# Nanobody substitutions against a Hyphomicrobiales signal recognition particle protein

The nanobody covered a helical surface on its target, a signal recognition particle protein from Hyphomicrobiales, or possibly one domain of it. Two adjacent phenylalanines lay on this surface between glutamates on one side and small polar residues on the other, with aliphatic side chains and an arginine farther along.

Target sequence: MNRILAIGLCLLASGPALAWDEAQRNTLARSLATLLASEAACELSYSQDAIRLFIDKQVPANDMQFPTELTNSLFFRAEELKEMSASQKTAHCHQIERIARSYSFIK

Starting nanobody: QVQLQESGGGLVQAGSSLRLACAATGSIDRSFVLGWYRQAPGKQRGMVAIISYDGRTKYADSVKGRFTISRDNAKNTVYLQMNSLKPEDTATYYCHAVRLYLDDVTIKREDYWGQGTQVTVSS

The two are predicted to dock like this:
Amino acid sequence: MNRILAIGLCLLASGPALAWDEAQRNTLARSLATLLASEAACELSYSQDAIRLFIDKQVPANDMQFPTELTNSLFFRAEELKEMSASQKTAHCHQIERIARSYSFIK
Amino acid sequence: QVQLQESGGGLVQAGSSLRLACAATGSIDRSFVLGWYRQAPGKQRGMVAIISYDGRTKYADSVKGRFTISRDNAKNTVYLQMNSLKPEDTATYYCHAVRLYLDDVTIKREDYWGQGTQVTVSS
Repeated sequence: MNRILAIGLCLLASGPALAWDEAQRNTLARSLATLLASEAACELSYSQDAIRLFIDKQVPANDMQFPTELTNSLFFRAEELKEMSASQKTAHCHQIERIARSYSFIK
Repeated sequence: QVQLQESGGGLVQAGSSLRLACAATGSIDRSFVLGWYRQAPGKQRGMVAIISYDGRTKYADSVKGRFTISRDNAKNTVYLQMNSLKPEDTATYYCHAVRLYLDDVTIKREDYWGQGTQVTVSS
């Protein structure tokens, strides 16, 4: 008796590689809050078009909770940045410049 | 438009406790960070404690371990429990509501202040 071969239907084996959920929204919102609050703290000047492109690429257009999470995070990050020592600020701003450049926020 | 009403200030002896309350009314929502600031005569107004809608907190170093901020979101009310009070805690305490938000890609600030309540700690 021969075995019947498995069905050749290719179920999408790739679930979304980066499913948009509450955890991803919160992580991205907190990361963007750090970048944006660091513009003034690190004496940088970001491209507004690059910020729009970043949000358009990363955040679903209908997610209205992302602006709320971003707003909640901005003030706390701004307050935390004020407390950095000179060495902490140097290390932080060095990393911020690398990240901002990678997203074309700066040249 | 947000209105803030403080209560609970007074004159107490060192080592005593006080609890401040601030009721927020108007267009307050979950995007606002609530907090307490204080100002002694001849000094700048300084942060004492802040709290987000989801309960994240930050304290000034001078009050850590003695003061506790809490928030009742159903009542839009923020509290400051002040234990082990010192004469150095003497100040006018102000309730504050603030958000930093993006308008397009520009950071904007919207904040409101209460009228203040006096806390005096005698030796």

All structures were computed, and each effect came from comparing predicted interfaces, with nothing measured. Numbering runs sequentially along each chain, not by an antibody scheme, and residues belong to the binder unless marked as the target's.

Initially, V33 in CDR1 and I50 in CDR2 rested against target F75 and F76. CDR3 stretched from target F75 to target R52, where D104 formed a salt bridge.

## Step 1: S to D at position 52, R to I at position 109

Together, D52 and I109 were predicted to weaken binding greatly, and the starting design stayed. S52 in CDR2 had sat against target F76, while R109 in CDR3 only grazed target F75. The variant could not be placed reliably. A carboxylate beside an aromatic ring may have been costly to bury, but neither substitution was tested alone.

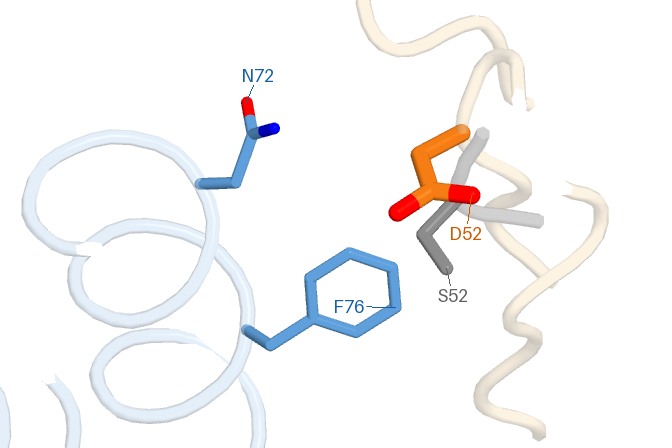
S to D at position 52, with the old side chain in gray, the new in orange and target N72 and F76 in blue. The close-ups each come from a single predicted structure, whose polar contacts are dashed; the text counts only contacts that most of the models share.

## Step 2: S to N at position 31, K to G at position 58

The design with N31 and G58 was expected to enhance affinity and became the current lead. In CDR1, S31 had only brushed target T71 and N72, whereas the longer N31 donated or accepted a hydrogen bond at target T68. In CDR2, glycine gave up the lysine's packing against target F76 and E79 and its salt bridge with target E83.

Target E79 instead gained a hydrogen bond from framework Y37 and packing from M47 and I50, although CDR3 lost some contacts. Removing the lysine may have let the framework settle closer.

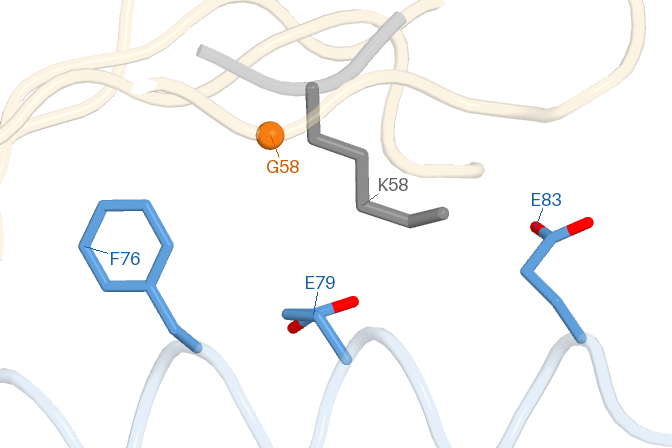
K to G at position 58, with target F76, E79 and E83.

## Step 3: S to P at position 52, I to V at position 107

P52 with V107 was predicted to be strongly deleterious and was dropped. S52 had contacted target F76, and I107 in CDR3 had lain against target T71 and L74. No dependable structure emerged, though proline could have distorted CDR2 by restricting its backbone.

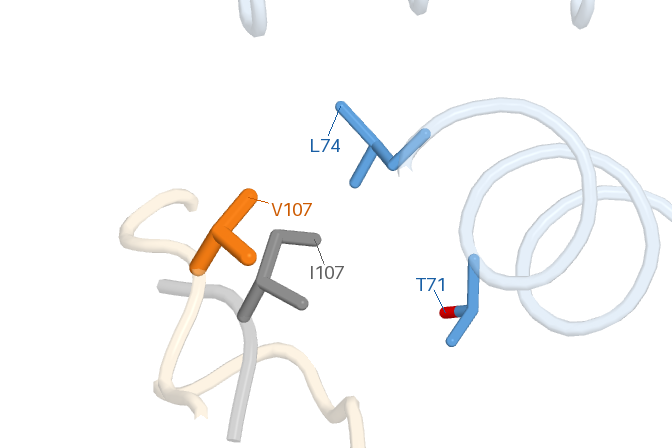
I to V at position 107, with target T71 and L74.

## Step 4: I to V at position 51, L to V at position 102

The two valines were predicted to impair binding, so the current lead stood. Position 51 in CDR2 scarcely met target F76 either way. L102 in CDR3 had covered target P67 and L70; V102 lost the latter and made a backbone hydrogen bond to target T68. Contacts also shifted elsewhere, with N31 losing its hydrogen bond and I50 leaving target F75. Valine may have been too short to replace leucine.

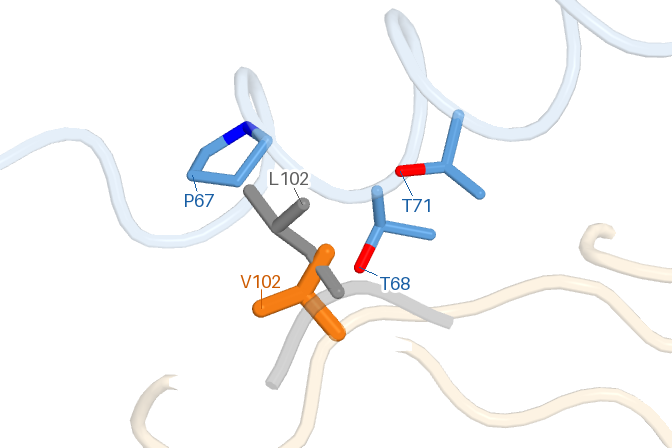
L to V at position 102, with target P67, T68 and T71 and the old binder overlaid on the new pose.

## Step 5: R to W at position 56, D to Q at position 104

W56 and Q104 were expected to reduce affinity sharply and were discarded. R56 in CDR2 had lain against target F76 and hydrogen-bonded to target S73, despite the nearby positive charge of target R30. D104 had paired with target R52. Both substitutions removed charged groups with polar partners, but the modelled complex was too uncertain to show which mattered.

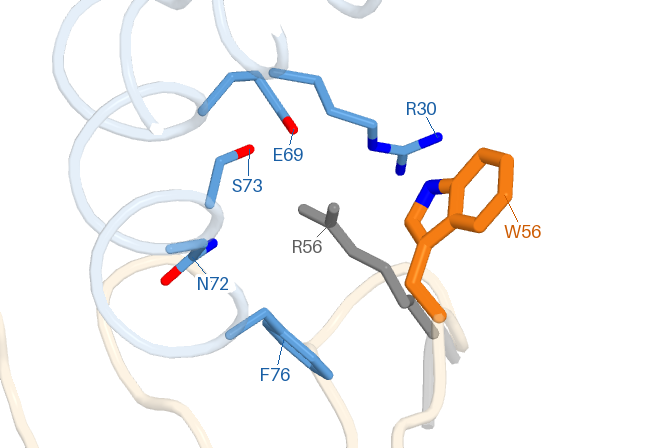
R to W at position 56, with target R30, S73 and F76.

## Step 6: R to N at position 30, R to I at position 56

Binding was predicted to weaken greatly with N30 and I56, and neither was kept. Position 30 in CDR1 lost its backbone hydrogen bond to target N72. I56 still met target F76 but had no polar group for target S73, suggesting that hydrophobic contact alone was insufficient here. M47, L102 and I107 also lost packing.

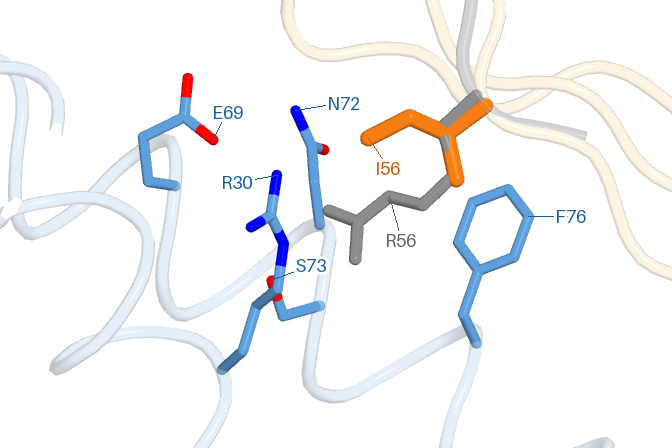
R to I at position 56, with target N72, S73 and F76.

## Step 7: N to S at position 31, T to S at position 57

The two serines were predicted to be deleterious, leaving the current lead in place. Restoring S31 removed the hydrogen bond to target T68, while position 57 in CDR2 remained at the fringe of target F76. This was consistent with a benefit from asparagine's reach, although CDR3 packing changed too.

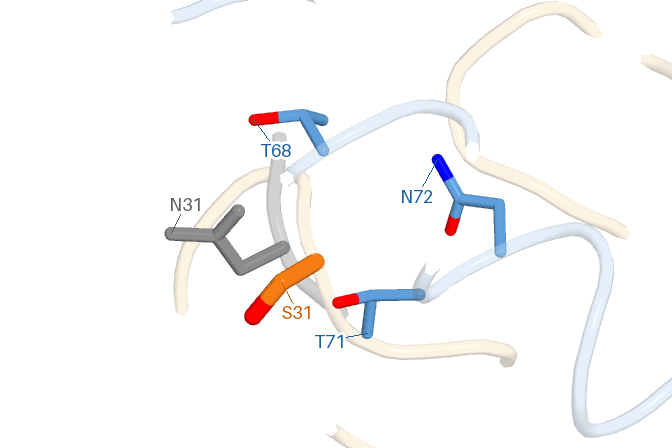
N to S at position 31, with target T68, T71 and N72.

## Step 8: G to K at position 58, D to R at position 103

K58 with R103 was expected to reduce affinity and was set aside. The restored lysine lay against target F76 and E80 without recovering its salt bridge to target E83. Position 103 in CDR3 had no stable contact before or after, but neighboring L102 lost target L70. Either the bulk at 58 or the charge reversal at 103 could have been responsible.

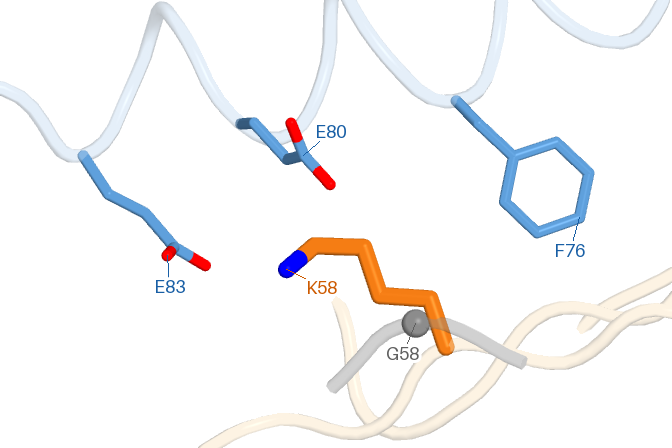
G to K at position 58, with target F76, E80 and E83.

## Step 9: R to I at position 56, D to N at position 104

I56 and N104 were predicted to impair binding severely, and the current lead held. Isoleucine again preserved contact with target F76 while losing the bond to target S73. N104 replaced the salt bridge to target R52 with a hydrogen bond, which generally offers less electrostatic attraction. Both losses may have contributed.

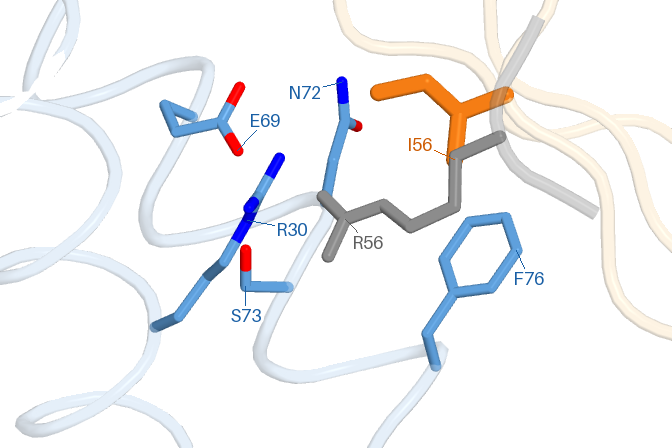
R to I at position 56, with target R30, S73 and F76.

## Step 10: R to K at position 30, L to I at position 102

A large drop in affinity was expected from K30 and I102, so both were left behind. K30 lacked the backbone hydrogen bond to target N72. I102 retained target L70 but lost target P67, and V105 came away from target I51. As with valine, branching close to the backbone may have fitted position 102 poorly.

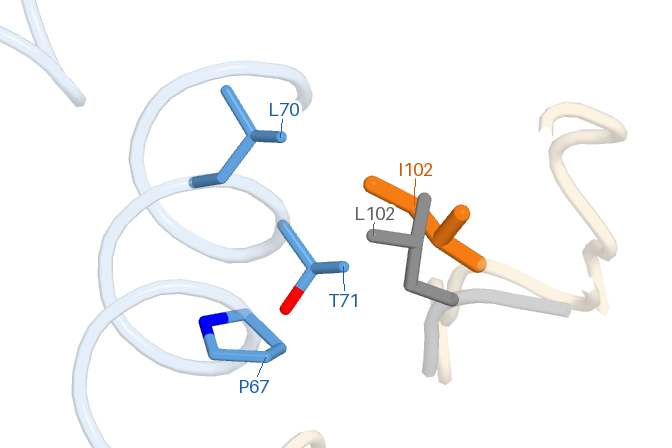
L to I at position 102, with target P67, L70 and T71.

## Step 11: L to T at position 100, L to T at position 102

The two threonines were predicted to be highly deleterious and were not retained. In CDR3, L100 had covered target T71 and F75, and L102 target P67 and L70. The variant had no trustworthy placement; shorter, more polar side chains probably covered this largely nonpolar strip less well.

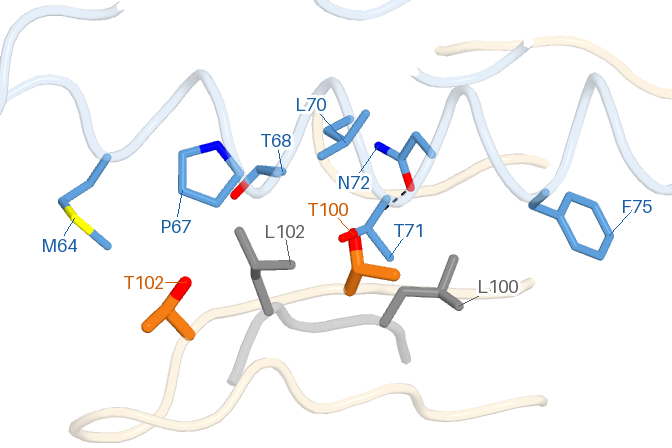
L to T at positions 100 and 102, with target P67, L70, T71 and F75.

## Step 12: R to N at position 30, R to W at position 56

N30 with W56 was predicted to weaken binding substantially and went no further. N30 made no lasting contact in place of the backbone bond to target N72. W56 rested on target F76 without bonding to target S73. An aromatic ring thus seemed no substitute for arginine's flexible stem and polar tip, although a second substitution again clouded the comparison.

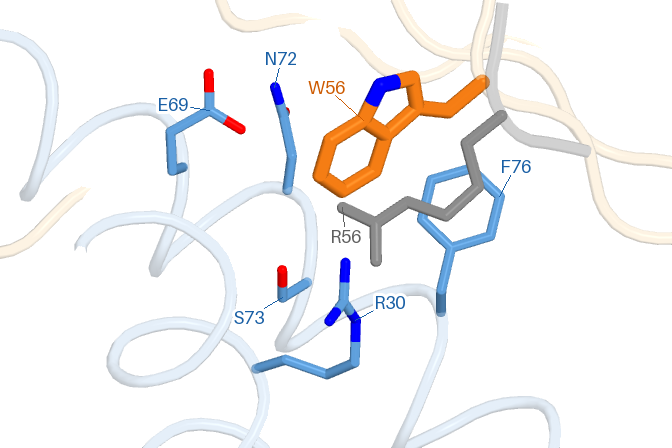
R to W at position 56, with target N72, S73 and F76.

## Step 13: V to I at position 33, I to V at position 107

I33 and V107 were predicted to strengthen binding, and both entered the current lead. I33 kept the valine's contacts with target F75 and F76 and also reached target N72. V107 held target T71 but released target L74. The extra carbon at 33 may have filled a small gap. The presence of V107 here also pointed to proline as the likelier problem in step 3.

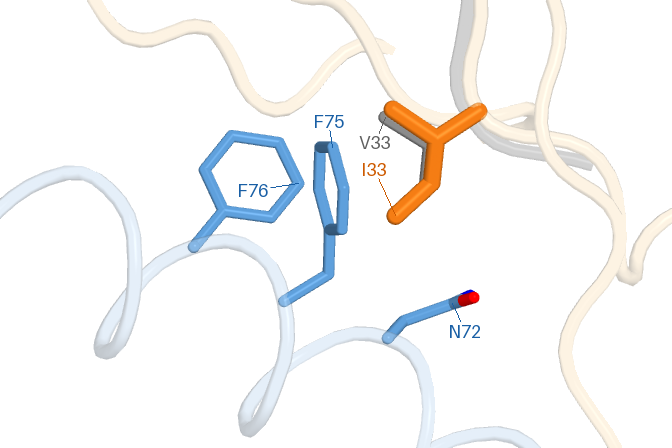
V to I at position 33, with target N72, F75 and F76.

## Step 14: L to Q at position 102, V to A at position 105

Q102 and A105 were expected to reduce affinity and were not adopted. L102 had packed against target P67, L70 and T71, whereas glutamine only skimmed target P67 and T68. Alanine lost the valine's hold on target Q48, I51 and R52. New contacts from M47 and A60 around target E83 apparently did not compensate for the lost CDR3 packing and N31 hydrogen bond.

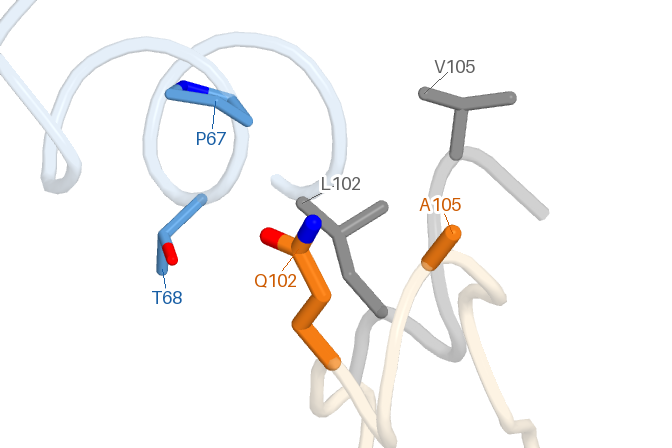
L to Q at position 102 and V to A at position 105, with target P67 and T68 and the old binder overlaid on the new pose.

## Step 15: Y to T at position 101, D to E at position 103

T101 with E103 was predicted to be beneficial, making this design the current lead. Both tyrosine and threonine at 101 only grazed target T71, and neither acid at 103 had a steady partner. The contacts did not explain the gain.

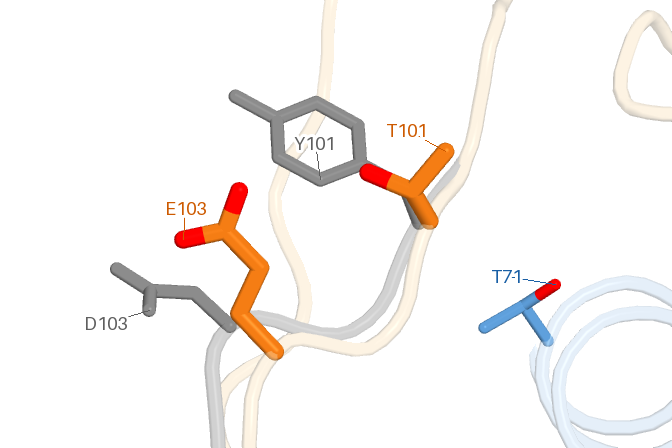
Y to T at position 101 and D to E at position 103, with target T71.

## Step 16: T to S at position 101, R to F at position 109

S101 and F109 were predicted to impair binding markedly and were dropped. Position 101 remained marginal to target T71, position 109 lost its faint contact with target F75, and N31 lost its bond to target T68. These modest changes hardly accounted for so large an effect, though both pairs that replaced R109 fared badly, perhaps reflecting a role in supporting CDR3.

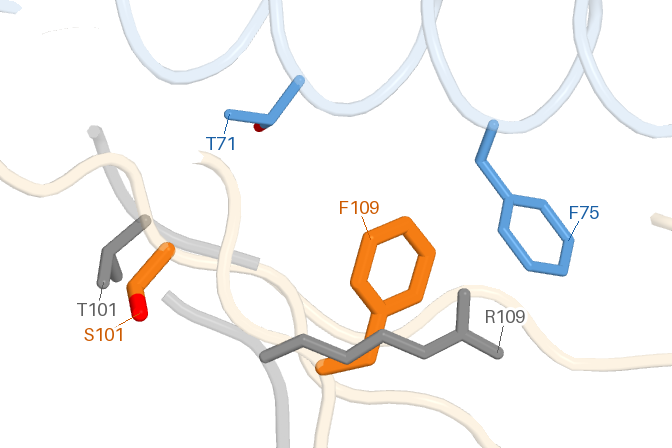
T to S at position 101 and R to F at position 109, with target T71 and F75.

## Step 17: R to E at position 30, E to R at position 110

The two charge reversals were predicted to be roughly neutral, and the current lead was unchanged. By now R30 only brushed target T68 and N72, and E30 likewise brushed target T68. Position 110 in CDR3 had no consistent contact. This tolerance suggested that the earlier losses involving position 30 owed more to the accompanying substitutions at 56 and 102.

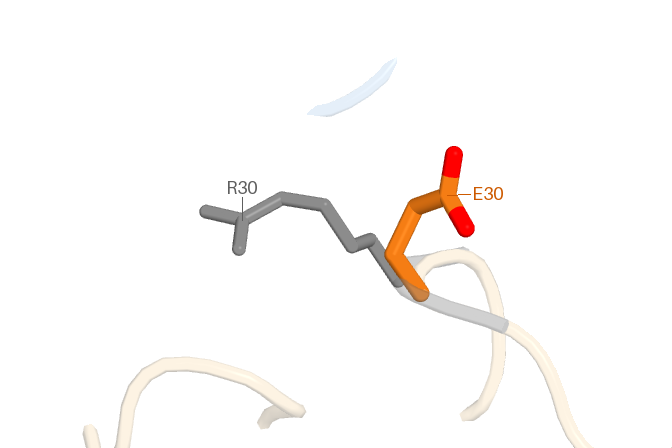
R to E at position 30, with no target residue near enough to draw.

## Step 18: I to Y at position 50, S to V at position 52

Y50 and V52 were expected to reduce affinity greatly and were not carried forward. Like isoleucine, Y50 met target F75, F76 and E79, while V52 kept target F76 and added target N72. However, I33 lost target F76, and R56 exchanged its bond to target S73 for a salt bridge with target E69. The added bulk in CDR2 may have displaced these neighbors.

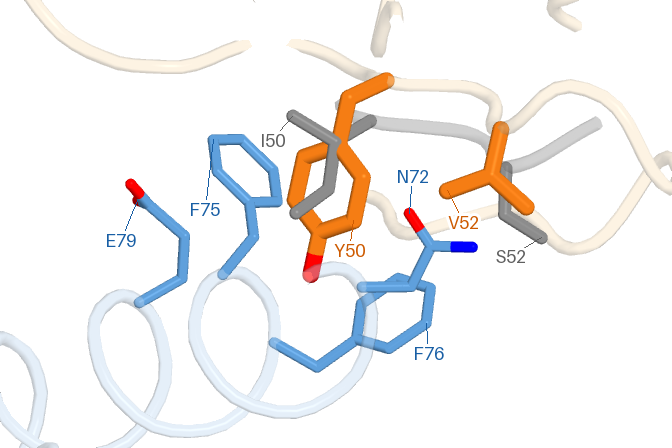
I to Y at position 50 and S to V at position 52, with target N72, F75, F76 and E79.

## The final design and what the predictions favored

The design from step 15 was the best overall and was predicted to bind far more strongly than the start. It carried N31 and G58 from step 2, I33 and V107 from step 13, and T101 and E103 from step 15.

Final nanobody: QVQLQESGGGLVQAGSSLRLACAATGSIDRNFILGWYRQAPGKQRGMVAIISYDGRTGYADSVKGRFTISRDNAKNTVYLQMNSLKPEDTATYYCHAVRLTLEDVTVKREDYWGQGTQVTVSS

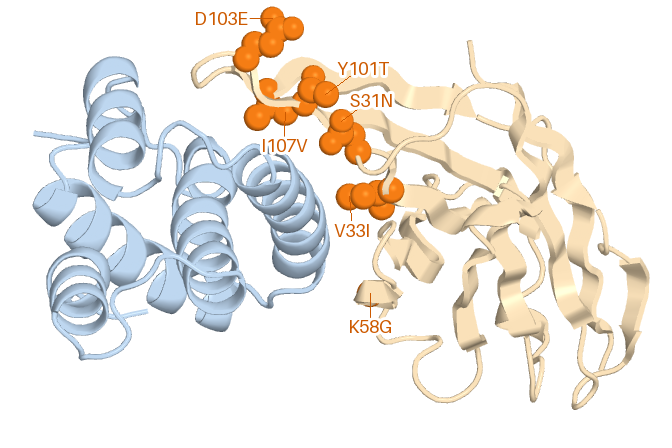
The final complex, with the target in pale blue, the binder in pale orange and side chains that differ from the start as orange spheres.

Because substitutions came in pairs, preferences at single positions remained inferences. Around target F75 and F76, the predictions favored aliphatic packing from I33, I50, V98 and L100, with a small serine at 52 and glycine at 58, beside the framework contacts of Y37 and M47 with target E79. Farther along CDR3, they favored leucine at 102 against target P67 and L70, and valine at 105 against target Q48, I51 and R52. The preferred polar links joined N31 to target T68, R56 to target S73 and D104 to target R52.

The predictions argued against enlarging positions 50 and 52, replacing R56 or R109 with hydrophobic residues, and making the side chains at 100, 102 and 105 shorter or more polar. Even isoleucine at 102 appeared only in a much poorer design. Overall, they favored closely fitted aliphatic side chains over added bulk, bordered by polar groups long enough to reach their partners.